Interviewer: What is the target, and where is its site?

Designer: It is the nitrogen fixation protein NifW from Gammaproteobacteria. The site is mostly helical, mixing hydrophobic and polar side chains.

Interviewer: The target sequence is: MTHVSHGSLAKHKPSTLEHIAQLENMTEVLAYLEIDADRSFVEAHQQQLMRRFNGYLILSKADDWFSCRRALKNAYCRIQRTNTNLQTGRQACRGCTSCERR

The starting binder, a nanobody, is: DVQLQASGGGSVQAGGSLRLSCVASQNNLALYKFGWYRQVPGSQRERVALIWLLVTIYAGSVEGRFTISRDNAKNSIYLQMNNLKPEDSAVYYCRALNYGEYWGQGTQVTVSS

Structure prediction before any mutation:
């Protein structure tokens, strides 16, 4: 039920999505969602990561910190597999290890 | 790159309304973050509205008067501006915020007192 609404109240605390919307880059989003990620990889694939993250957010209707974190973990692992050319599909992406820690 | 074309500016009296449009070259606009910005000569550009997913965020000076929206079928982002004030006079720009930033041409808004 939590909708991100047009805020007219000075004291309204931002929702998770409102907070993420104001961040400048995916490195800041990963830090906010406490996901350990390879900085150089993120910088090199920022647009792909952002699009995949947004797509997962839409599909899962994520709106809280935990669901947004899950969406970004999934997106990060997905683009790592895609962009590191994993030969067997059995190789764990580097970010998946951080996703396991909670 | 997402190319953006802003239009809809013009002159209005204070209290009037205008609707700005920004047409994007890409489809699937739901996957992108968009912003409307404005600039008065001699000042820095100011973000007035942002839309991402279902989130909208407004500058305090325009909150309650401006509404940003997205129409995916028309590949367009809109800024509905109501109860305009002379202080809203500026060149308005739309921008895709997908971390590869492209500024389209602006559209002039002039509000007479």
């Amino acid at each position: 039920m939590t909708h991100v609404s047009h805020g007219s109240l000075a004291k309204h605390k931002p929702s998770t999505l409102e907070h993420i919307a104001q961040l400048e880059n995916m490195t800041e989003v990963l830090a906010y969602l406490e996901i350990d990620a390879d900085r150089s990889f993120v910088e090199a694939h920022q647009q792909q990561l952002m699009r995949r993250f947004n797509g997962y957010l839409i599909l899962s209707k994520a709106d809280d910190w935990f669901s947004c974190r899950r969406a970004l973990k999934n997106a990060y692992c997905r683009i790592q597999r895609t962009n590191t050319n994993l030969q067997t599909g059995r190789q764990a992406c580097r970010g998946c290890t951080s996703c396991e820690r909670r | 790159d997402v190319q953006l074309q802003a239009s809809g500016g013009g002159s209005v009296q204070a209290g009037g309304s205008l609707r700005l449009s920004c047409v994007a070259s890409q489809n699937n606009l739901a996957l992108y973050k968009f912003g409307w910005y404005r600039q008065v000569p001699g000042s820095q550009r100011e973000r007035v509205a942002l839309i991402w997913l279902l989130v909208t965020i407004y500058a305090g000076s325009v909150e309650g008067r401006f509404t940003i929206s997205r129409d995916n079928a028309k590949n367009s982002i809109y800024l509905q501006m109501n109860n305009l004030k002379p202080e809203d006079s500026a060149v308005y720009y739309c921008r895709a915020l997908n971390y590869g930033e492209y500024w389209g041409q602006g559209t002039q808004v002039t509000v007479s007192s």

How do they meet?

Designer: Every structure and outcome here is computed rather than measured. Numbering is sequential along each chain, not by an antibody scheme. The binder's CDR2 loop covers target Leu17, Ile20, Ala21, Leu57 and Ile58. CDR1 hydrogen-bonds to target Asn54 and to the backbone of Ala21 and Leu23, while CDR3 lies against target Gln47 and Met50. Each step modifies the template, meaning the best design so far.

Interviewer: What does N98L do in CDR3?

Designer: Predicted binding is about the same, so the template stays. Leucine rests against target Gln47 and Met50, without the earlier backbone hydrogen bond to Gln47. As the binder shifts, its Arg95 gains a salt bridge with target Glu24 and its Tyr32 leaves target Arg51, changes that may cancel.

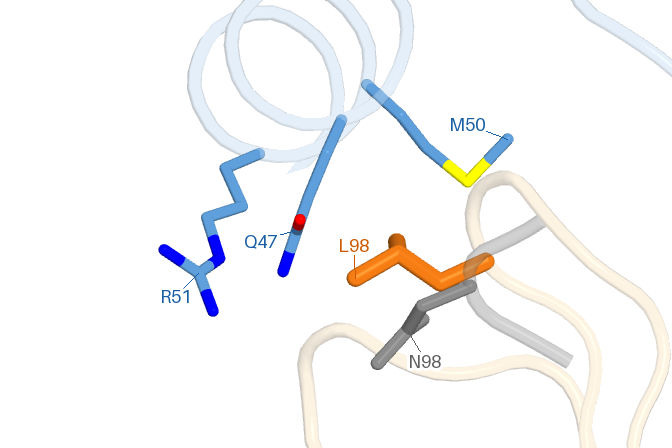
N98L is shown by target Gln47, Met50 and Arg51, with the old side chain gray, the new one orange and target residues blue. Dashes in these pictures mark polar contacts in a single prediction; the text goes by what most predictions agree on, which may be fewer bonds.

Interviewer: And Y32F, in CDR1?

Designer: Expected affinity hardly moves, and tyrosine stays. Either ring leans on target Arg51, suggesting that the hydroxyl adds little in this template.

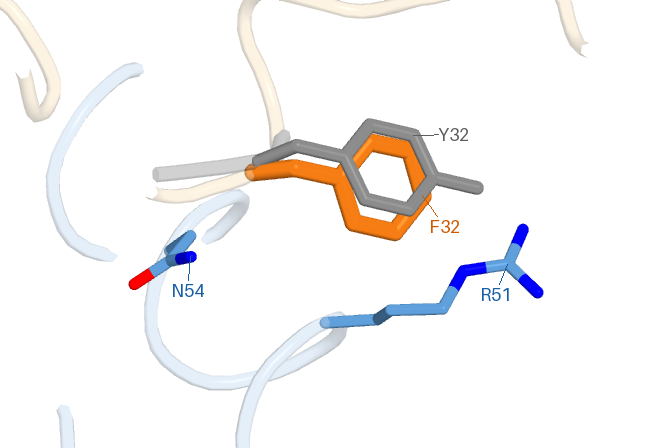
Y32F is shown with target Arg51 and Asn54.

Interviewer: What about K33F+V55R, across CDR1 and CDR2?

Designer: The pair is predicted to diminish binding greatly. In the template, Lys33 hydrogen-bonds to the target backbone, and Val55 fits against target Val4, Leu17 and Glu18. The variant cannot be placed reliably. Losing a hydrogen-bond donor could hurt, as could crowding a long, charged side chain into valine's place.

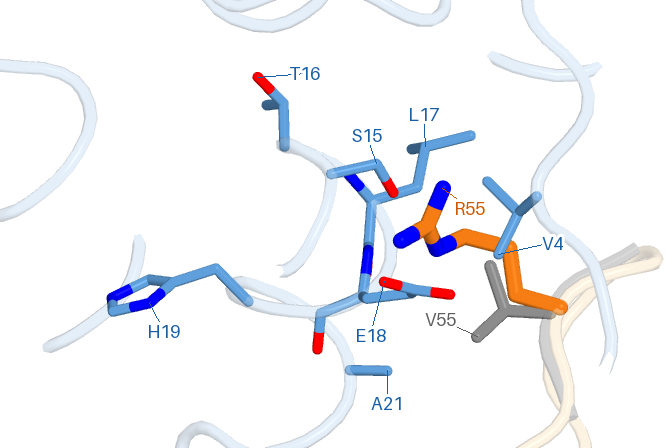
V55R is overlaid on the template's pose near target Val4, Leu17 and Glu18.

Interviewer: How does Y58R fare in CDR2?

Designer: The calculation has no real preference, so it is not kept. The binder shifts, but neither side chain holds a steady contact with the target.

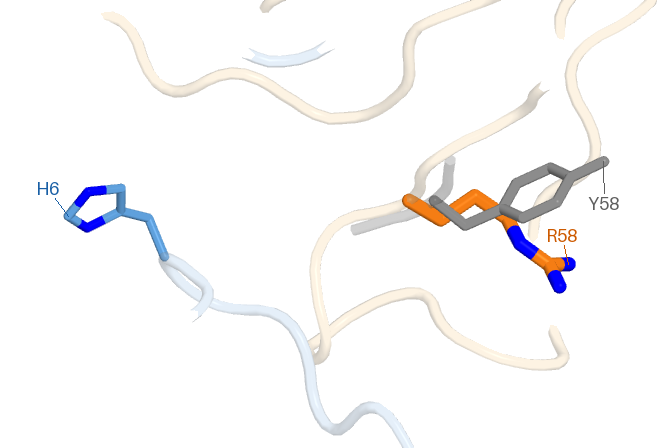
Y58R is shown with target His6.

Interviewer: What about L31I+L50F+Y58R+G100I, spanning all three loops?

Designer: That is a poorer predicted binder. Ile31 keeps the backbone hydrogen bond to target Asn54 and adds contact with Arg51, while binder Phe50 presses on target Ala21 and Gln22. The other new side chains make little contact. The binder shifts, however, separating its Tyr32 from target Arg51 and breaking its Trp52 hydrogen bond to target Asn54. Those losses may outweigh the added packing.

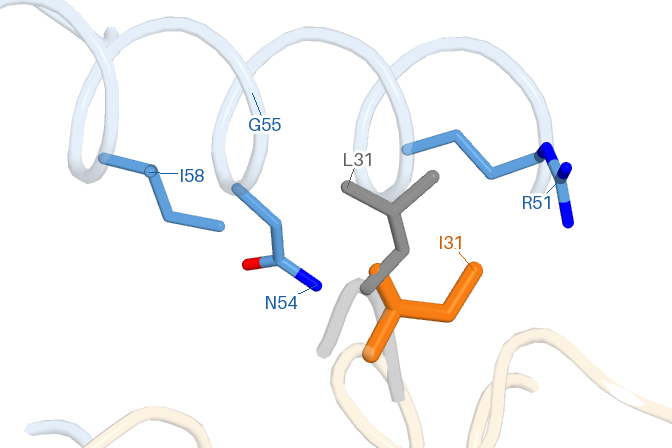
L31I is shown with target Arg51, Asn54 and Ile58.

Interviewer: What happens with W52Y in CDR2?

Designer: It is predicted to boost binding and enters the template. Tyrosine gives up tryptophan's contacts with target Leu17, Phe53 and Leu57, but keeps Ile20, Ala21 and the hydrogen bond to Asn54. Binder Leu50 now settles against target Ala21, so the smaller ring may let the loop seat better.

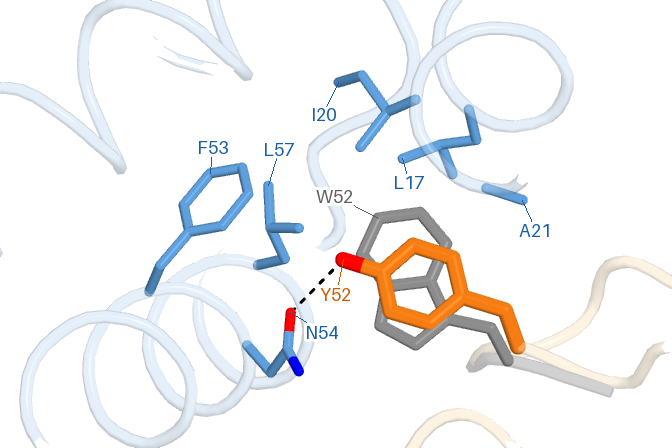
W52Y is shown among target Leu17, Ile20, Ala21 and Asn54.

Interviewer: And L97R in CDR3?

Designer: It is expected to reduce affinity, so leucine stays. Arginine trades a glancing contact with target Met50 for a hydrogen bond to the Glu24 backbone. That bond may not repay the cost of drawing a charged group out of water.

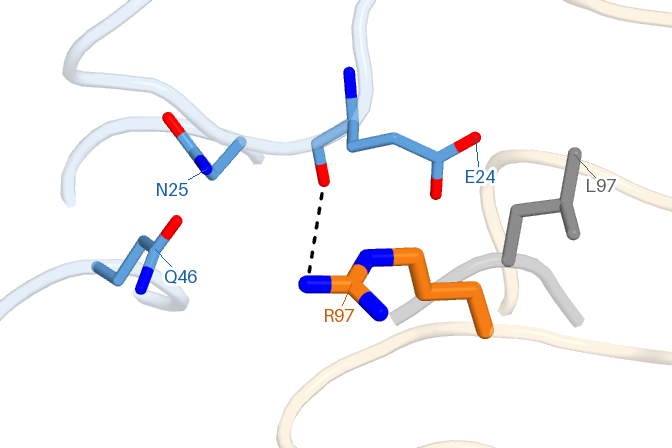
L97R is shown with target Glu24, Asn25 and Gln46.

Interviewer: What does V55F do in CDR2?

Designer: The calculation strongly disfavors it. Valine nestles against target Leu17 and Glu18, whereas phenylalanine leaves the binder without a trustworthy placement. Together with the earlier arginine variant, this suggests limited room here.

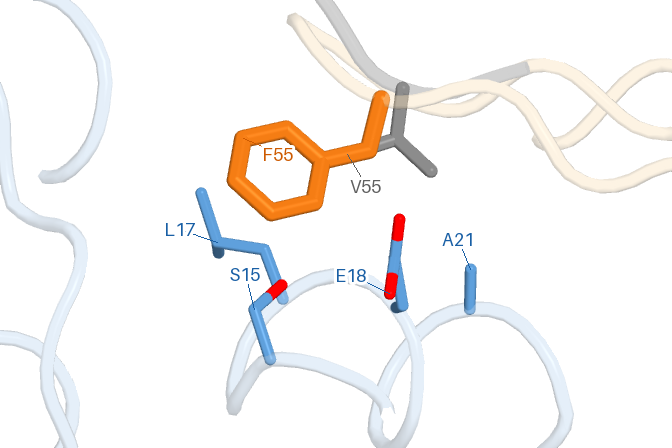
V55F is shown with target Leu17, Glu18 and Ala21.

Interviewer: How about Y99G in CDR3?

Designer: This substitution is predicted to improve binding and is carried forward. Tyrosine lies against target Asn25 and Gln46 and hydrogen-bonds to the Met26 backbone, while glycine only skims the surface. Elsewhere, binder Arg95 gains a salt bridge with target Glu24, and framework Arg47 a hydrogen bond to target Gln22. Removing the ring may allow these pairings, although binder Glu101 also comes near the like-charged target Glu24.

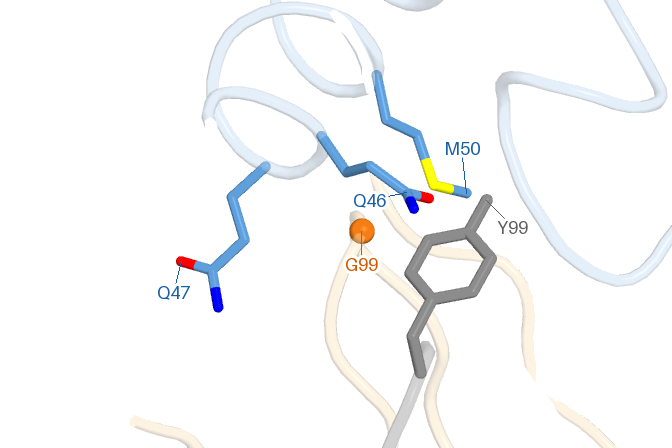
Y99G is shown by target Gln46, Gln47 and Met50, with the old binder overlaid on the new pose.

Interviewer: What comes of L50F+N98S, in CDR2 and CDR3?

Designer: It is a much poorer predicted binder. Phe50 sits more firmly on target Ala21 and Gln22 than leucine does, and binder Ser98 is as loosely engaged as asparagine. But binder Lys33 loses its packing against target Ala21, and binder Arg47 its hydrogen bond to target Gln22. The ring may displace useful neighbors, though this step does not isolate it.

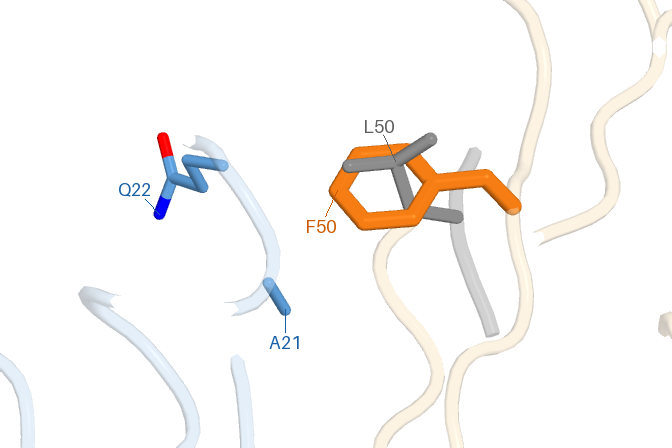
L50F is shown with target Ala21 and Gln22.

Interviewer: And L50Y+L54P+I57L+G99I, in the same loops?

Designer: That set is predicted to impair binding severely. Tyr50 meets target Ala21, Pro54 brushes target Val4, and Ile99 meets target Gln47. Binder Leu57 keeps target Gln22 but loses Glu18. The polar pairings of binder Arg47 and Arg95 both vanish, perhaps because of the added bulk at positions 50 and 99.

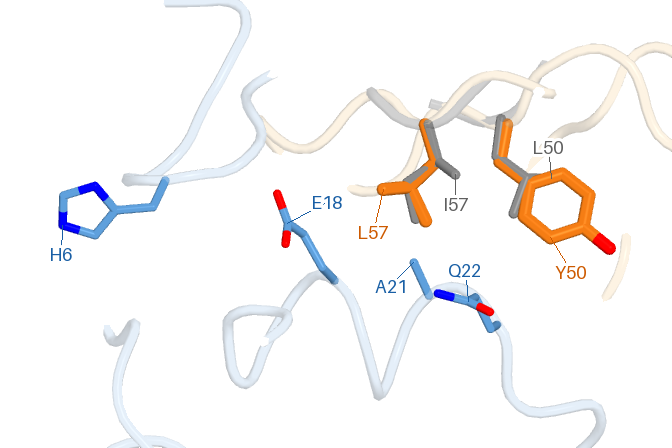
I57L and L50Y are shown with target Glu18, Ala21 and Gln22.

Interviewer: What about L54M+Y58Q in CDR2?

Designer: Predicted affinity is essentially unchanged, and the template stands. The old side chains only graze the target's N-terminal stretch, and the new ones find no lasting contact.

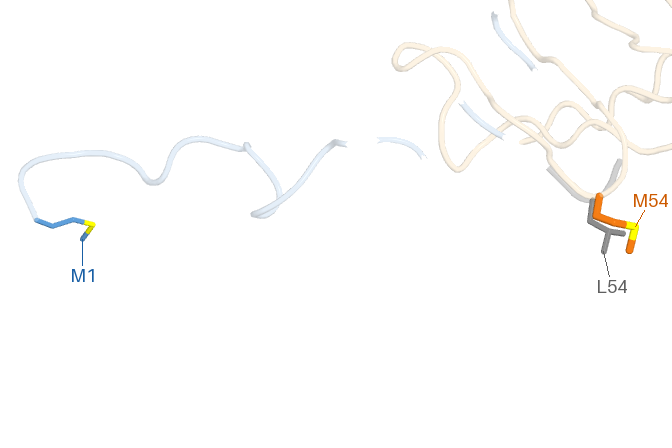
L54M is shown with target Met1.

Interviewer: How does L97R behave now that the template has Gly99?

Designer: It is again predicted to diminish binding. Where leucine lightly touches target Glu24 and Met50, arginine makes both a salt bridge and a backbone hydrogen bond with Glu24. These attractive contacts do not explain the result.

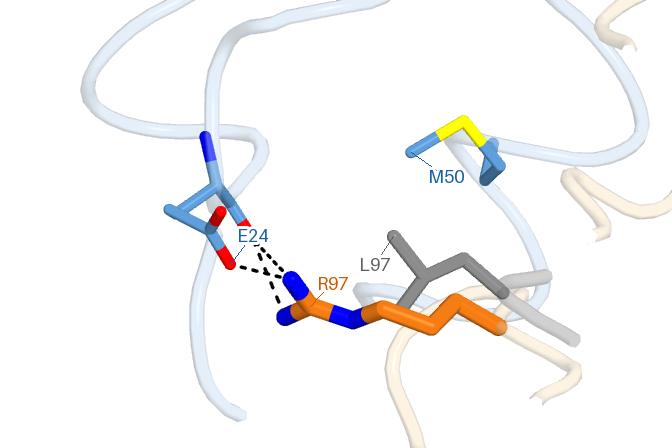
L97R is shown with target Glu24 and Met50.

Interviewer: And L53G+L97G, in CDR2 and CDR3?

Designer: This is expected to reduce affinity sharply. Neither glycine holds on to the target, and new contacts from binder Asn98 do not compensate. Leu53 covers target Leu17, Leu57 and Ile58 in the template, so uncovering that hydrophobic patch is a likely cause, though glycines may also loosen the loops.

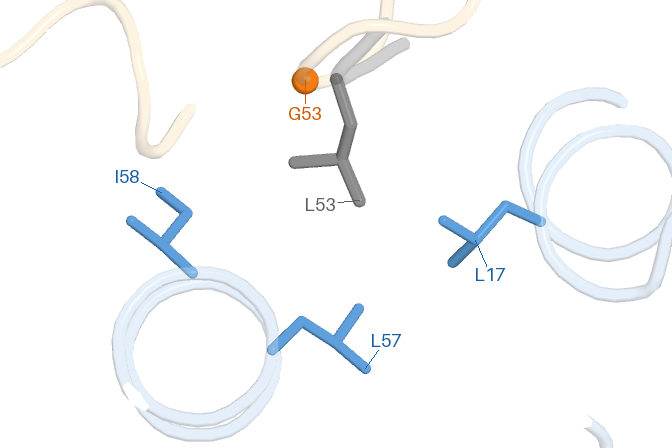
L53G is shown with target Leu17, Leu57 and Ile58.

Interviewer: What does A30P+L97R+N98D+G100L do, in CDR1 and CDR3?

Designer: It is favored by the calculation and becomes the template. Asp98 replaces a loosely engaged asparagine, forming a salt bridge with target Arg51 and a hydrogen bond to Gln47. Binder Arg97 pairs with target Glu24, Leu100 rests on target Gln47, and Tyr32 gains a hydrogen bond to target Arg51. Pro30, like alanine, only brushes target Ile58. Matching charges on both sides may help, but no single substitution can take the credit, and Arg97 alone is disfavored.

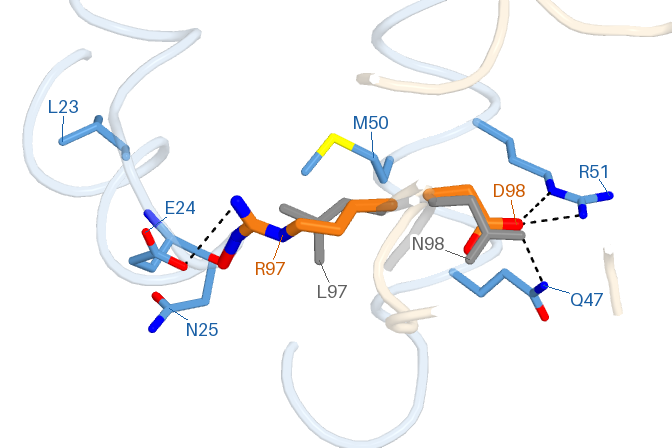
N98D and L97R are shown with target Glu24, Gln47 and Arg51.

Interviewer: How about L54T+I57V in CDR2?

Designer: The pair is expected to enhance affinity, and both are kept. Thr54 makes faint contact with target Leu17, where leucine has no steady partner. Valine retains isoleucine's contacts with target Glu18 and Gln22, while binder Arg47 now leans on that glutamine instead of hydrogen-bonding to it. These small differences leave the gain unexplained.

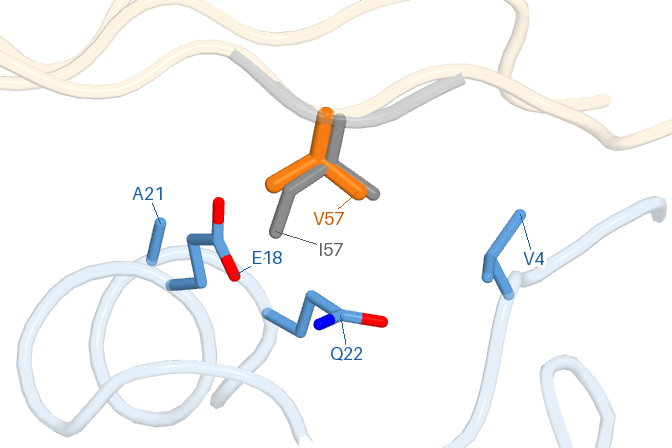
I57V is shown with target Glu18, Ala21 and Gln22.

Interviewer: And K33P+R97A, in CDR1 and CDR3?

Designer: That is predicted to impair binding greatly, so the template stays. Proline cannot make lysine's hydrogen bonds to the backbone of target Ala21 and Leu23, and alanine gives up arginine's bonds to target Glu24. Binder Asp98 also loses packing against target Arg51. Removing both polar anchors probably explains the drop.

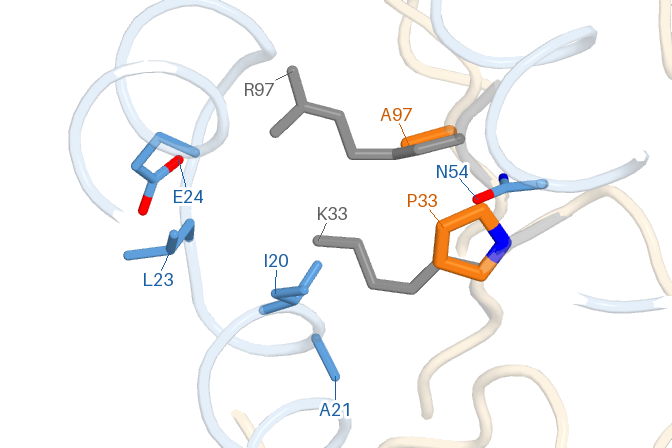
K33P and R97A are shown with target Ala21, Leu23, Glu24 and Asn54.

Interviewer: Which design is best overall?

Designer: The one carrying A30P+W52Y+L54T+I57V+L97R+N98D+Y99G+G100L. It is a far better predicted binder than the start, with a confidently modelled interface.

Its sequence is: DVQLQASGGGSVQAGGSLRLSCVASQNNLPLYKFGWYRQVPGSQRERVALIYLTVTVYAGSVEGRFTISRDNAKNSIYLQMNNLKPEDSAVYYCRARDGLEYWGQGTQVTVSS

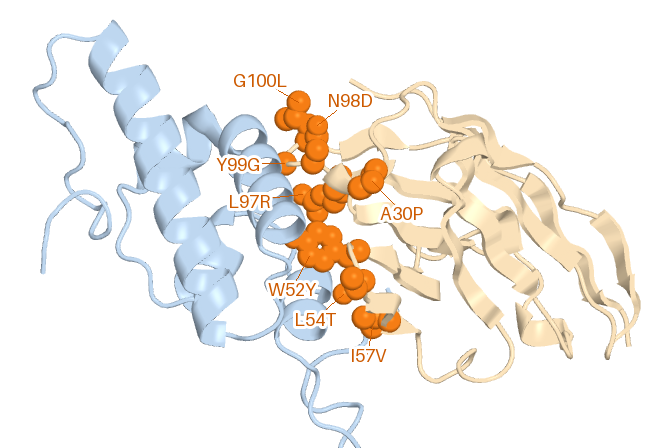
The final complex is shown with the target pale blue, the binder pale orange and side chains that differ from the start as orange spheres.

Interviewer: What does this target want from a binder?

Designer: The predictions favor moderately sized CDR2 side chains over the target's hydrophobic patch. Tyrosine is preferred to tryptophan at binder position 52, covering target Ile20 and Ala21 while hydrogen-bonding to Asn54. Beside it, the best design has a leucine at 53 and compact valines at 55 and 57.

Around that core, they favor polar partners: binder Lys33 for the target backbone, Arg95 and Arg97 for target Glu24, and Asp98 and Tyr32 for target Arg51. Arg97 is favored only in the company of Pro30, Asp98 and Leu100, and glycine is preferred to tyrosine at 99.

They argue against bulk at binder position 55 and, from combined substitutions only, against aromatic rings at 50 or removing Lys33 or Leu53. An added contact seems worth little when it costs the neighboring residues their hydrogen bonds.